User: The target is glucokinase (glk) from Thermotoga maritima.

Target sequence: MPKLKLIGVDLGGTTFSVGLVSEDGKILKKVTRDTLVENGKEDVIRRIAETILEVSDGEEAPYVGIGSPGSIDRENGIVRFSPNFPDWHNVPLTDELAKRTGKKVFLENDANAFVLGEKWFGAGRGHDHIVALTLGTGIGGGVVTHGYLLTGRDGIGAELGHVVVEPNGPMCNCGTRGCLEAVASATAIRRFLREGYKKYHSSLVYKLAGSPEKADAKHLFDAARQGDRFALMIRDRVVDALARAVAGYIHIFNPEIVIIGGGISRAGEILFGPLREKVVDYIMPSFVGTYEVVASPLVEDAGILGAASIIKERIGG

Starting nanobody, numbered sequentially along the chain: EVQLVESGGGLVQPGGSLRLSCAASFFIFQWYEMYWVRQAPGKGLEWVSEISLESQFTEYPDSVKGRFTISRDNAKNTLYLQMNSLRPEDTAVYYCAHDETDWETGEYTFDVRGQGTLVTVSS

Predicted complex (target, then binder):
């Protein structure tokens, strides 16, 4: 039988990417386009479909997986709504793309697609009990338990970024205080650095960034590696928040592996070393040695690979 | 809610000393810079001292510099103010506060503070 290729669509509010992916998770071709949400949903759908056909030209690729932000009806392939697409209301995305491409299209939420990408192509391979986090502008999460994606009653389960880790802590964009996202996201780090400039302006972070407005997680971790006291204080707050959340996930899900991706995970051992140590402080003794905490190996390909893995989950399963 | 409870105030003669304490609860104390502010009768709030997360930075206005010392014990969730060489103009209600910056402006508000403890310096 000919080897089938997978098509993964990573749909975002600013850009979308379409990748042709081998069965073993290699990206063979990738095209990125501006989403141009302001042109309306019909234009976005048309441009996705055109890009799918461009990427798969001359290939045996009958299936498409698409990861979308927002609330989805995965069974019917509908995007119910998304903050990234304000005019999208119950958009029958998979049907619309199927009409235009002649392909079978599957839909999943982007954070859930991330954990599926880890299950099929990443550090989750060979595991039935996986917790995954992506640390970016916000914090997305997903859970695989007994080999199956955890979706909850209404398909909105596993909002791992919104567990409370600091009682009465920083305001979260979700409207509550002290969520993991409000402390450990790239957005949270930028806020701490901006707020800290008045008092800590001599920190190496600001020298590396050139200004408080440009200071971000990369500058934080670079300064922390060099022993900058302010950078280490913020790193320690981020680590404490992650450790509290991860300890909670360990107690609830009893995972074999906890996988952390997104831009912040590129920090390496300045983040992961202290994190692994601190998690032990917050777990029951019976859980010591039952899990691993690792960086995602998928890096910048995680979105496309996550989307492609939807195909493997729906067909292979 | 955040809770801050000040204690240690009282009546003291000029030149005397007092040590104020502030017990903090319902937030992670070690992640917040802490402040002492005071309010003399009929006046607004006056910043008196600040201390960073790990006590590496302390600051004072000229009016109290050299006489007052702020400190913190993160293990006990407690903030302190040692006040020496007290003067009648130090008479005020003293409050501890933590920083909560306005997201839009970046300015400190001192809205989160305790009930205060009265210090009276009088012959």
């Amino acid at each position: 039988m000919p080897k089938l290729k997978l098509i993964g669509v990573d749909l975002g509010g600013t850009t979308f990417s379409v990748g042709l992916v081998s069965e073993d998770g290699k990206i063979l071709k990738k095209v990125t386009r501006d989403t141009l949400v302001e042109n309306g949903k019909e234009d976005v759908i048309r441009r996705i479909a055109e890009t799918i056909l461009e990427v798969s030209d001359g290939e045996e690729a009958p299936y498409v997986g698409i990861g979308s932000p927002g609330s989805i009806d995965r069974e019917n392939g509908i995007v119910r709504f998304s903050p990234n697409f304000p005019d999208w209301h119950n958009v029958p995305l998979t049907d619309e793309l199927a009409k235009r491409t002649g392909k079978k299209v599957f839909l999943e939420n982007d954070a859930n697609a991330f954990v599926l990408g880890e299950k099929w192509f990443g550090a989750g391979r060979g595991h039935d009990h996986i917790v995954a986090l992506t640390l970016g502008t916000g914090i997305g999460g997903g859970v695989v338990t007994h080999g199956y994606l955890l979706t909850g009653r209404d398909g909105i389960g596993a909002e791992l970024g919104h567990v409370v880790v600091e009682p009465n802590g920083p305001m979260c964009n979700c409207g509550t205080r002290g969520c993991l996202e409000a402390v450990a996201s790239a957005t949270a780090i930028r806020r701490f650095l901006r707020e800290g400039y008045k008092k800590y302006h001599s920190s190496l972070v600001y020298k590396l960034a050139g200004s408080p407005e440009k200071a971000d997680a990369k500058h934080l971790f670079d300064a922390a590696r060099q022993g900058d006291r302010f950078a280490l204080m913020i790193r320690d707050r981020v680590v404490d928040a992650l450790a509290r959340a991860v300890a909670g996930y360990i107690h609830i899900f009893n995972p074999e592996i906890v996988i952390i991706g997104g831009g912040i995970s590129r920090a390496g051992e300045i983040l992961f070393g202290p994190l692994r140590e601190k998690v032990v402080d917050y777990i029951m003794p019976s859980f010591v040695g039952t899990y691993e905490v690792v960086a995602s190996p998928l890096v910048e390909d995680a979105g496309i690979l996550g989307a492609a893995s939807i195909i493997k989950e729906r067909i292979g399963g | 809610e955040v809770q801050l409870v000040e204690s240690g105030g009282g009546l003291v003669q000029p030149g005397g000393s007092l040590r104020l304490s502030c017990a903090a609860s319902f937030f992670i104390f070690q992640w917040y810079e802490m402040y002492w502010v005071r309010q003399a009768p009929g006046k607004g709030l006056e910043w008196v001292s600040e201390i960073s997360l790990e006590s590496q930075f302390t600051e004072y206005p000229d009016s109290v510099k050299g006489r007052f010392t702020i400190s913190r014990d993160n293990a006990k969730n407690t903030l302190y103010l040692q006040m020496n060489s007290l003067r009648p103009e130090d008479t005020a209600v003293y409050y501890c506060a933590h920083d909560e910056t306005d997201w839009e402006t970046g300015e400190y508000t001192f809205d989160v503070r305790g009930q205060g403890t009265l210090v009276t310096v009088s012959s």

Reply: Every structure and binding outcome here is a prediction from a modeled interface, not a measurement.

User: The first step changes the binder's W to L at position 31, in CDR1. What happens?

Reply: Predicted affinity decreases sharply. W31 rests against the target's helical D236, R237 and D240, whereas the leucine variant has no reliable pose. The broad ring probably provides surface that leucine cannot, and the starting design remains the parent.

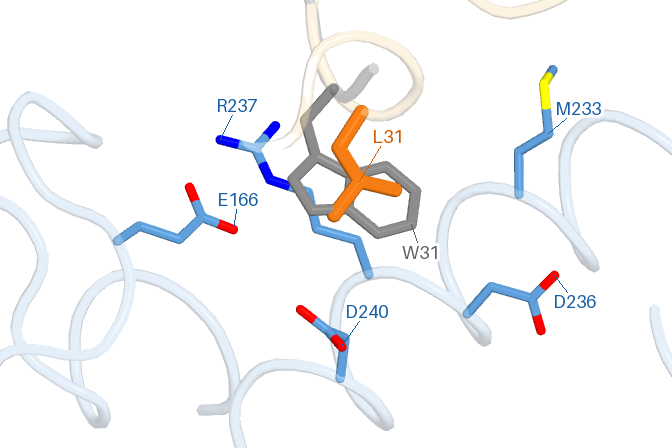
W to L at position 31 near target D236, R237 and D240, with the old side chain gray, the new orange and target residues blue. Each close-up shows one of several predicted models, with close polar atoms joined by dashes; only those that persist from model to model count as bonds in the text.

User: What about Y to Q at position 32, next door?

Reply: This substitution is expected to reduce affinity greatly and is dropped. Y32 only grazes target E166, N168, G169, P170 and R237, yet with glutamine the binder cannot be placed confidently. Such light contacts hardly explain the loss, though the ring may support CDR1's shape.

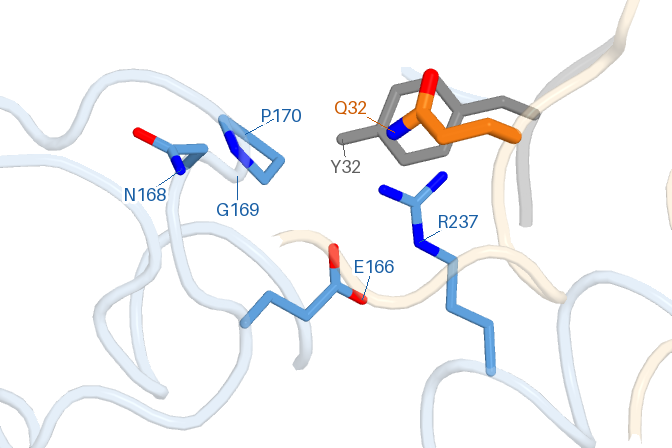
Y to Q at position 32, with target E166, N168, G169, P170 and R237.

User: And L to V at position 53, in CDR2?

Reply: Predicted affinity decreases steeply, so the parent stands. L53 lies against target M233, and the valine variant yields no dependable complex. In this parent, a shorter side chain may fall short of that hydrophobic partner.

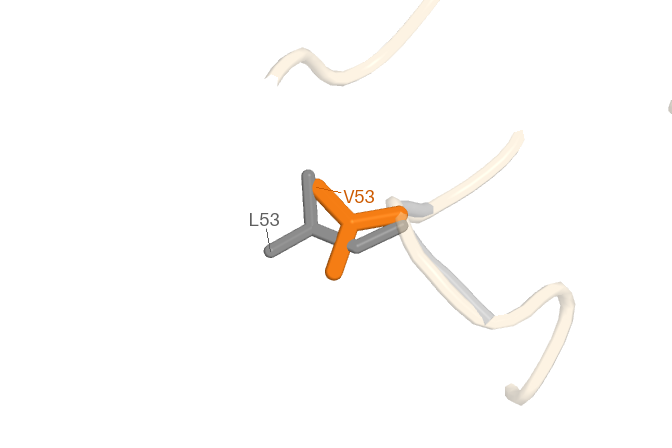
L to V at position 53, with the old binder laid onto the new pose.

User: How do L to M at position 53 and E to D at position 54 fare together?

Reply: They are expected to enhance affinity, and both carry forward. Each position still touches target M233. E54 sits near the like-charged target D236, while D54 instead forms a salt bridge with target R229, although binder W103 loses contact with target R191. Trading repulsion for attraction plausibly helps, but neither substitution can be credited alone.

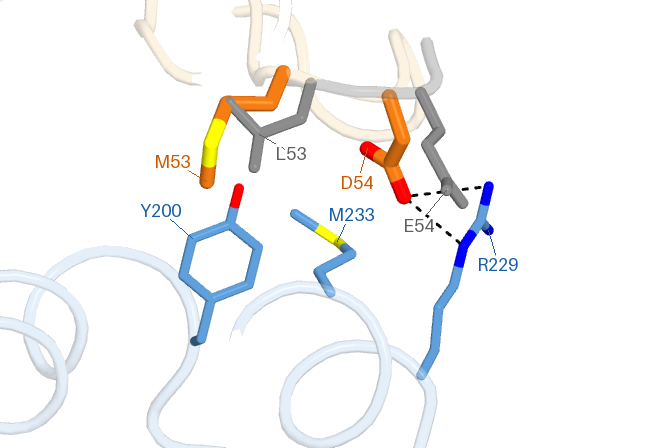
L to M at position 53 and E to D at position 54, with target Y200, R229 and M233.

User: From that parent, what does Y to D at position 32 do?

Reply: Predicted affinity decreases, and Y32 stays. Aspartate holds none of tyrosine's light contacts. Binder D54 gains a hydrogen bond to target Y200, but its salt bridge and binder Q56's packing with target R229 both disappear. Two smaller polar replacements now suggest that the ring matters.

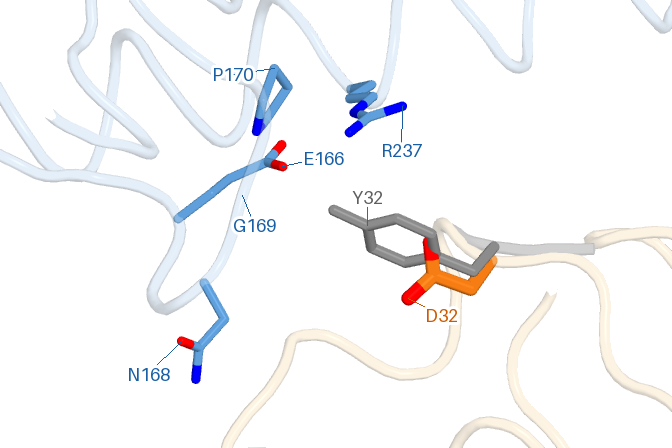
Y to D at position 32, with target E166, N168, G169, P170 and R237.

User: What follows from H to R at position 98, in CDR3?

Reply: Predicted affinity increases slightly, making this the parent. H98 has no stable contact, whereas R98 hydrogen-bonds to the backbone of target N168. Binder W31 adds a backbone hydrogen bond to target R237, and binder W103 regains target R191. The positive charge of nearby target R177 may limit the benefit.

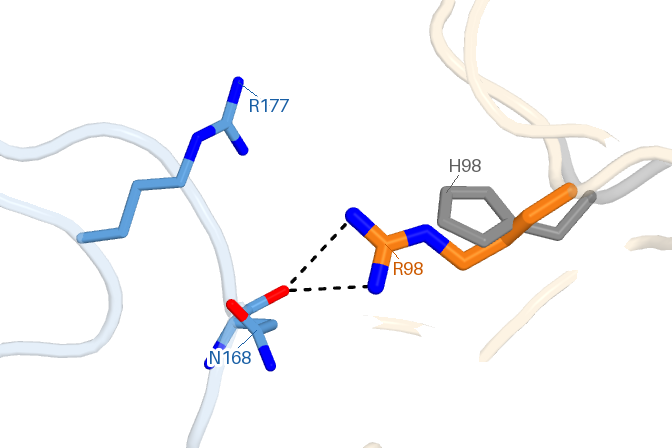
H to R at position 98, with target N168 and R177.

User: How about E to V at position 33, in CDR1?

Reply: Predicted affinity is essentially unchanged, so E33 remains. Valine keeps glutamate's packing against target K199 but gives up the salt bridge. Binder D54 gains contacts with target Y200 and R229, while binder Q56 and F57 each lose packing. Either the bridge is dispensable or these shifts compensate.

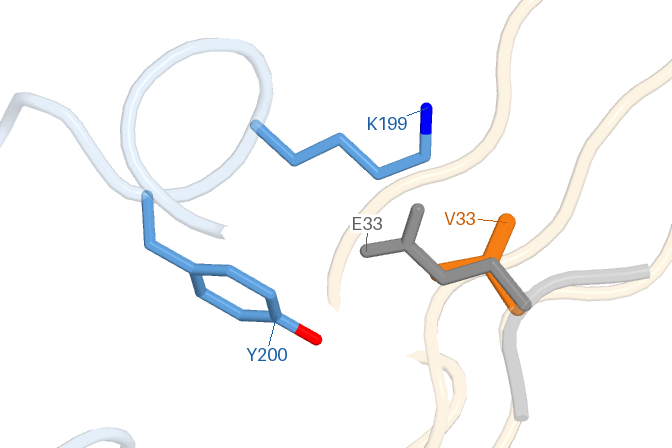
E to V at position 33, with target K199 and Y200.

User: And E to W at position 33?

Reply: A large decrease in predicted affinity rules it out. Where glutamate pairs with target K199, tryptophan leaves the binder without a trustworthy pose. Since uncharged valine is tolerated, bulk is a likelier cause than lost charge.

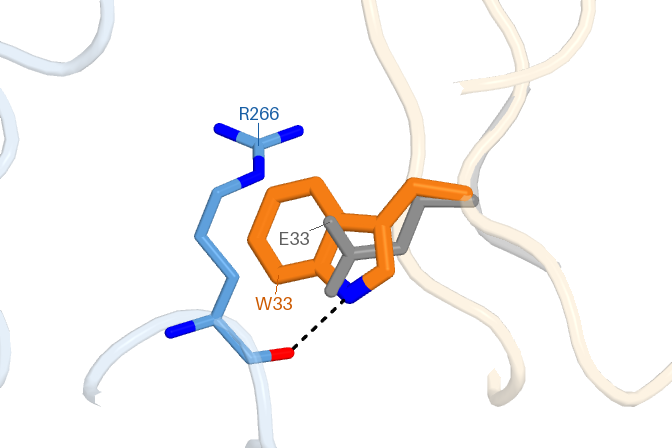
E to W at position 33, with the old binder laid onto the new pose and target R266 drawn.

User: What about E to D at position 33?

Reply: Predicted affinity increases, and D33 joins the parent. It keeps the packing and salt bridge with target K199 and adds a hydrogen bond to target Y200, while binder Y108 settles against target K198. The shorter acid seems to fit this spot better.

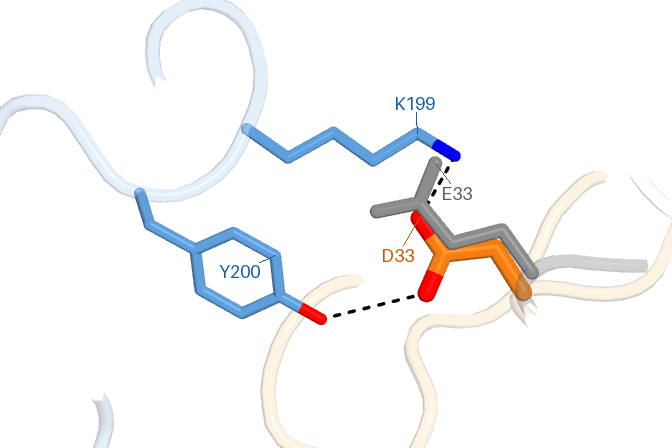
E to D at position 33, with target K199 and Y200.

User: The next step is E to Y at position 50, in CDR2. How does it compare?

Reply: It is expected to reduce affinity and is set aside. Tyrosine touches target K199 but cannot replace E50's salt bridge. That lysine also loses packing from binder D33 and a hydrogen bond from binder Y35, suggesting that the ring disturbs the polar cluster around it.

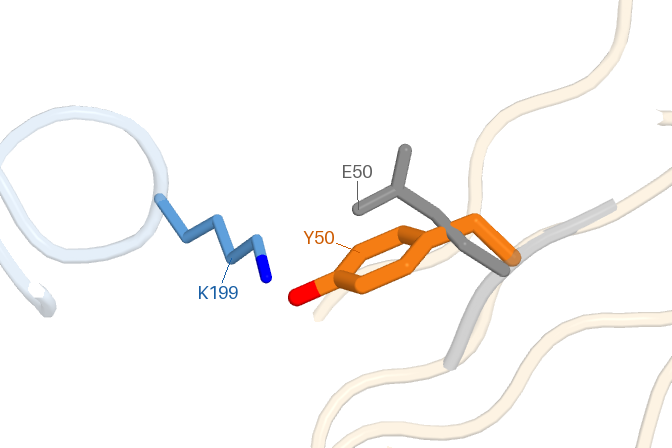
E to Y at position 50, with target K199.

User: What does T to Y at position 101, in CDR3, do?

Reply: This substitution is expected to enhance affinity and is kept. Both residues lie against target E195, but with tyrosine, binder W103 hydrogen-bonds to that glutamate. Target K198 also gains a backbone hydrogen bond from binder G106 and a salt bridge from binder E107. The larger ring may seat CDR3 better along the helix, despite some lost packing at target K199.

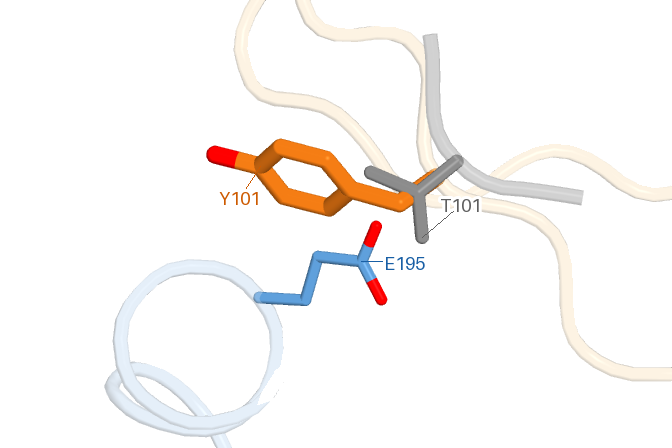
T to Y at position 101, with target E195.

User: And M to I at position 53?

Reply: Predicted affinity holds about level, so the parent keeps M53. Either hydrophobic side chain meets target M233. New packing by binder D54 and F57 may offset the contacts that binder G106 and Y108 lose around target E195 and K198.

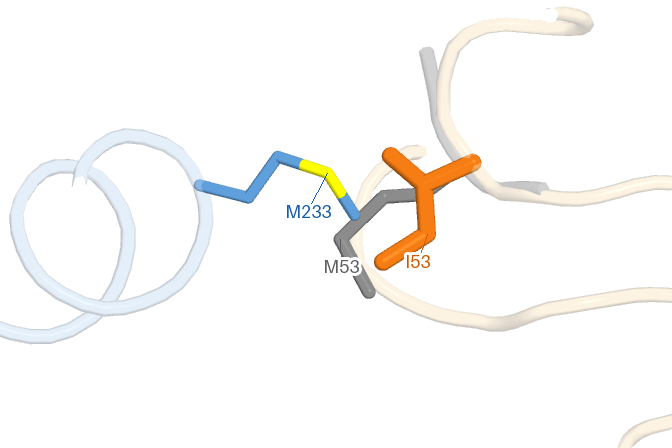
M to I at position 53, with target M233.

User: How does F to Y at position 27, in CDR1, fare?

Reply: Predicted affinity decreases, and F27 is retained. Both rings merely brush target P167 and N168, so local contacts do not explain it. The effect may be indirect, since binder I28, M53 and W103 lose their packing against target P167, M233 and R194, respectively.

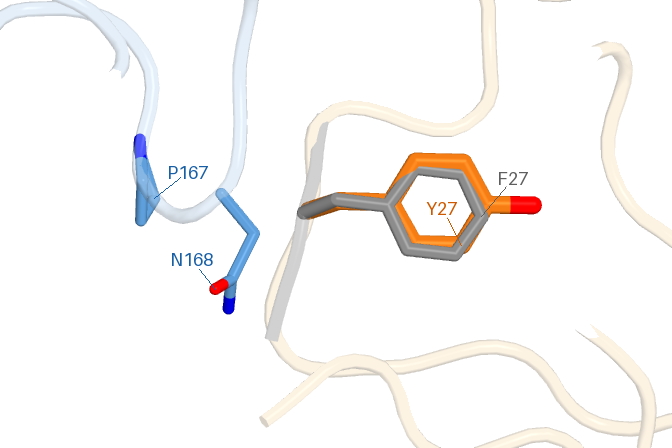
F to Y at position 27, with target P167 and N168.

User: What about Y to W at position 35, in CDR1, together with M to V at position 53?

Reply: The pair leaves predicted affinity about the same and is not adopted. Y35's hydrogen bond to target K199 gives way to a glancing touch, while V53 still reaches target M233. The two effects cannot be separated, but valine's earlier cost appears to depend on the surrounding sequence.

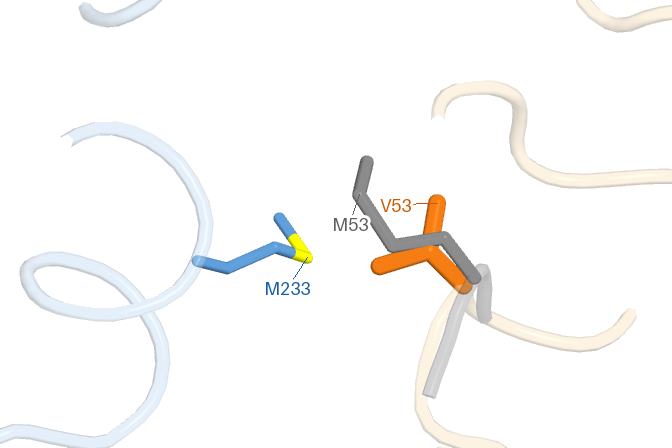
M to V at position 53, with target M233.

User: Which design is best overall, and what does this target want?

Reply: The best carries D33, M53, D54, R98 and Y101. Its predicted affinity increases greatly over the start, and its interface is modeled confidently.

Final sequence: EVQLVESGGGLVQPGGSLRLSCAASFFIFQWYDMYWVRQAPGKGLEWVSEISMDSQFTEYPDSVKGRFTISRDNAKNTLYLQMNSLRPEDTAVYYCARDEYDWETGEYTFDVRGQGTLVTVSS

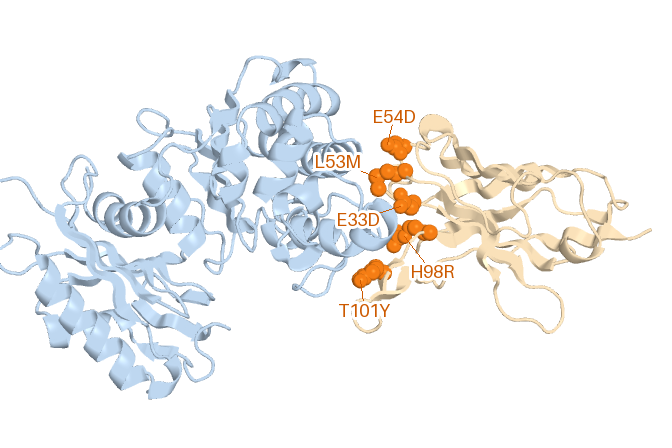
The whole final complex, with the target pale blue, the binder pale orange and side chains that differ from the start as orange spheres.

The predictions favor aromatic binder residues W31, against target D236, R237 and D240, and Y32, which in the final model hydrogen-bonds to target E166 and R237. Around target K199, they favor acids at binder positions 33 and 50, with aspartate preferred at 33.

Target M233 and R229 suit a hydrophobic residue at binder position 53 alongside D54. In CDR3, Y101 is favored beside target E195, with its loop engaging target R191 through K198, and R98 adds a slight predicted gain at the target's N168 loop.

On the binder, the predictions argue against leucine at 31, smaller polar residues at 32, tryptophan at 33 and tyrosine at 27 or 50. Valine at 53 is a risk that appears to depend on context.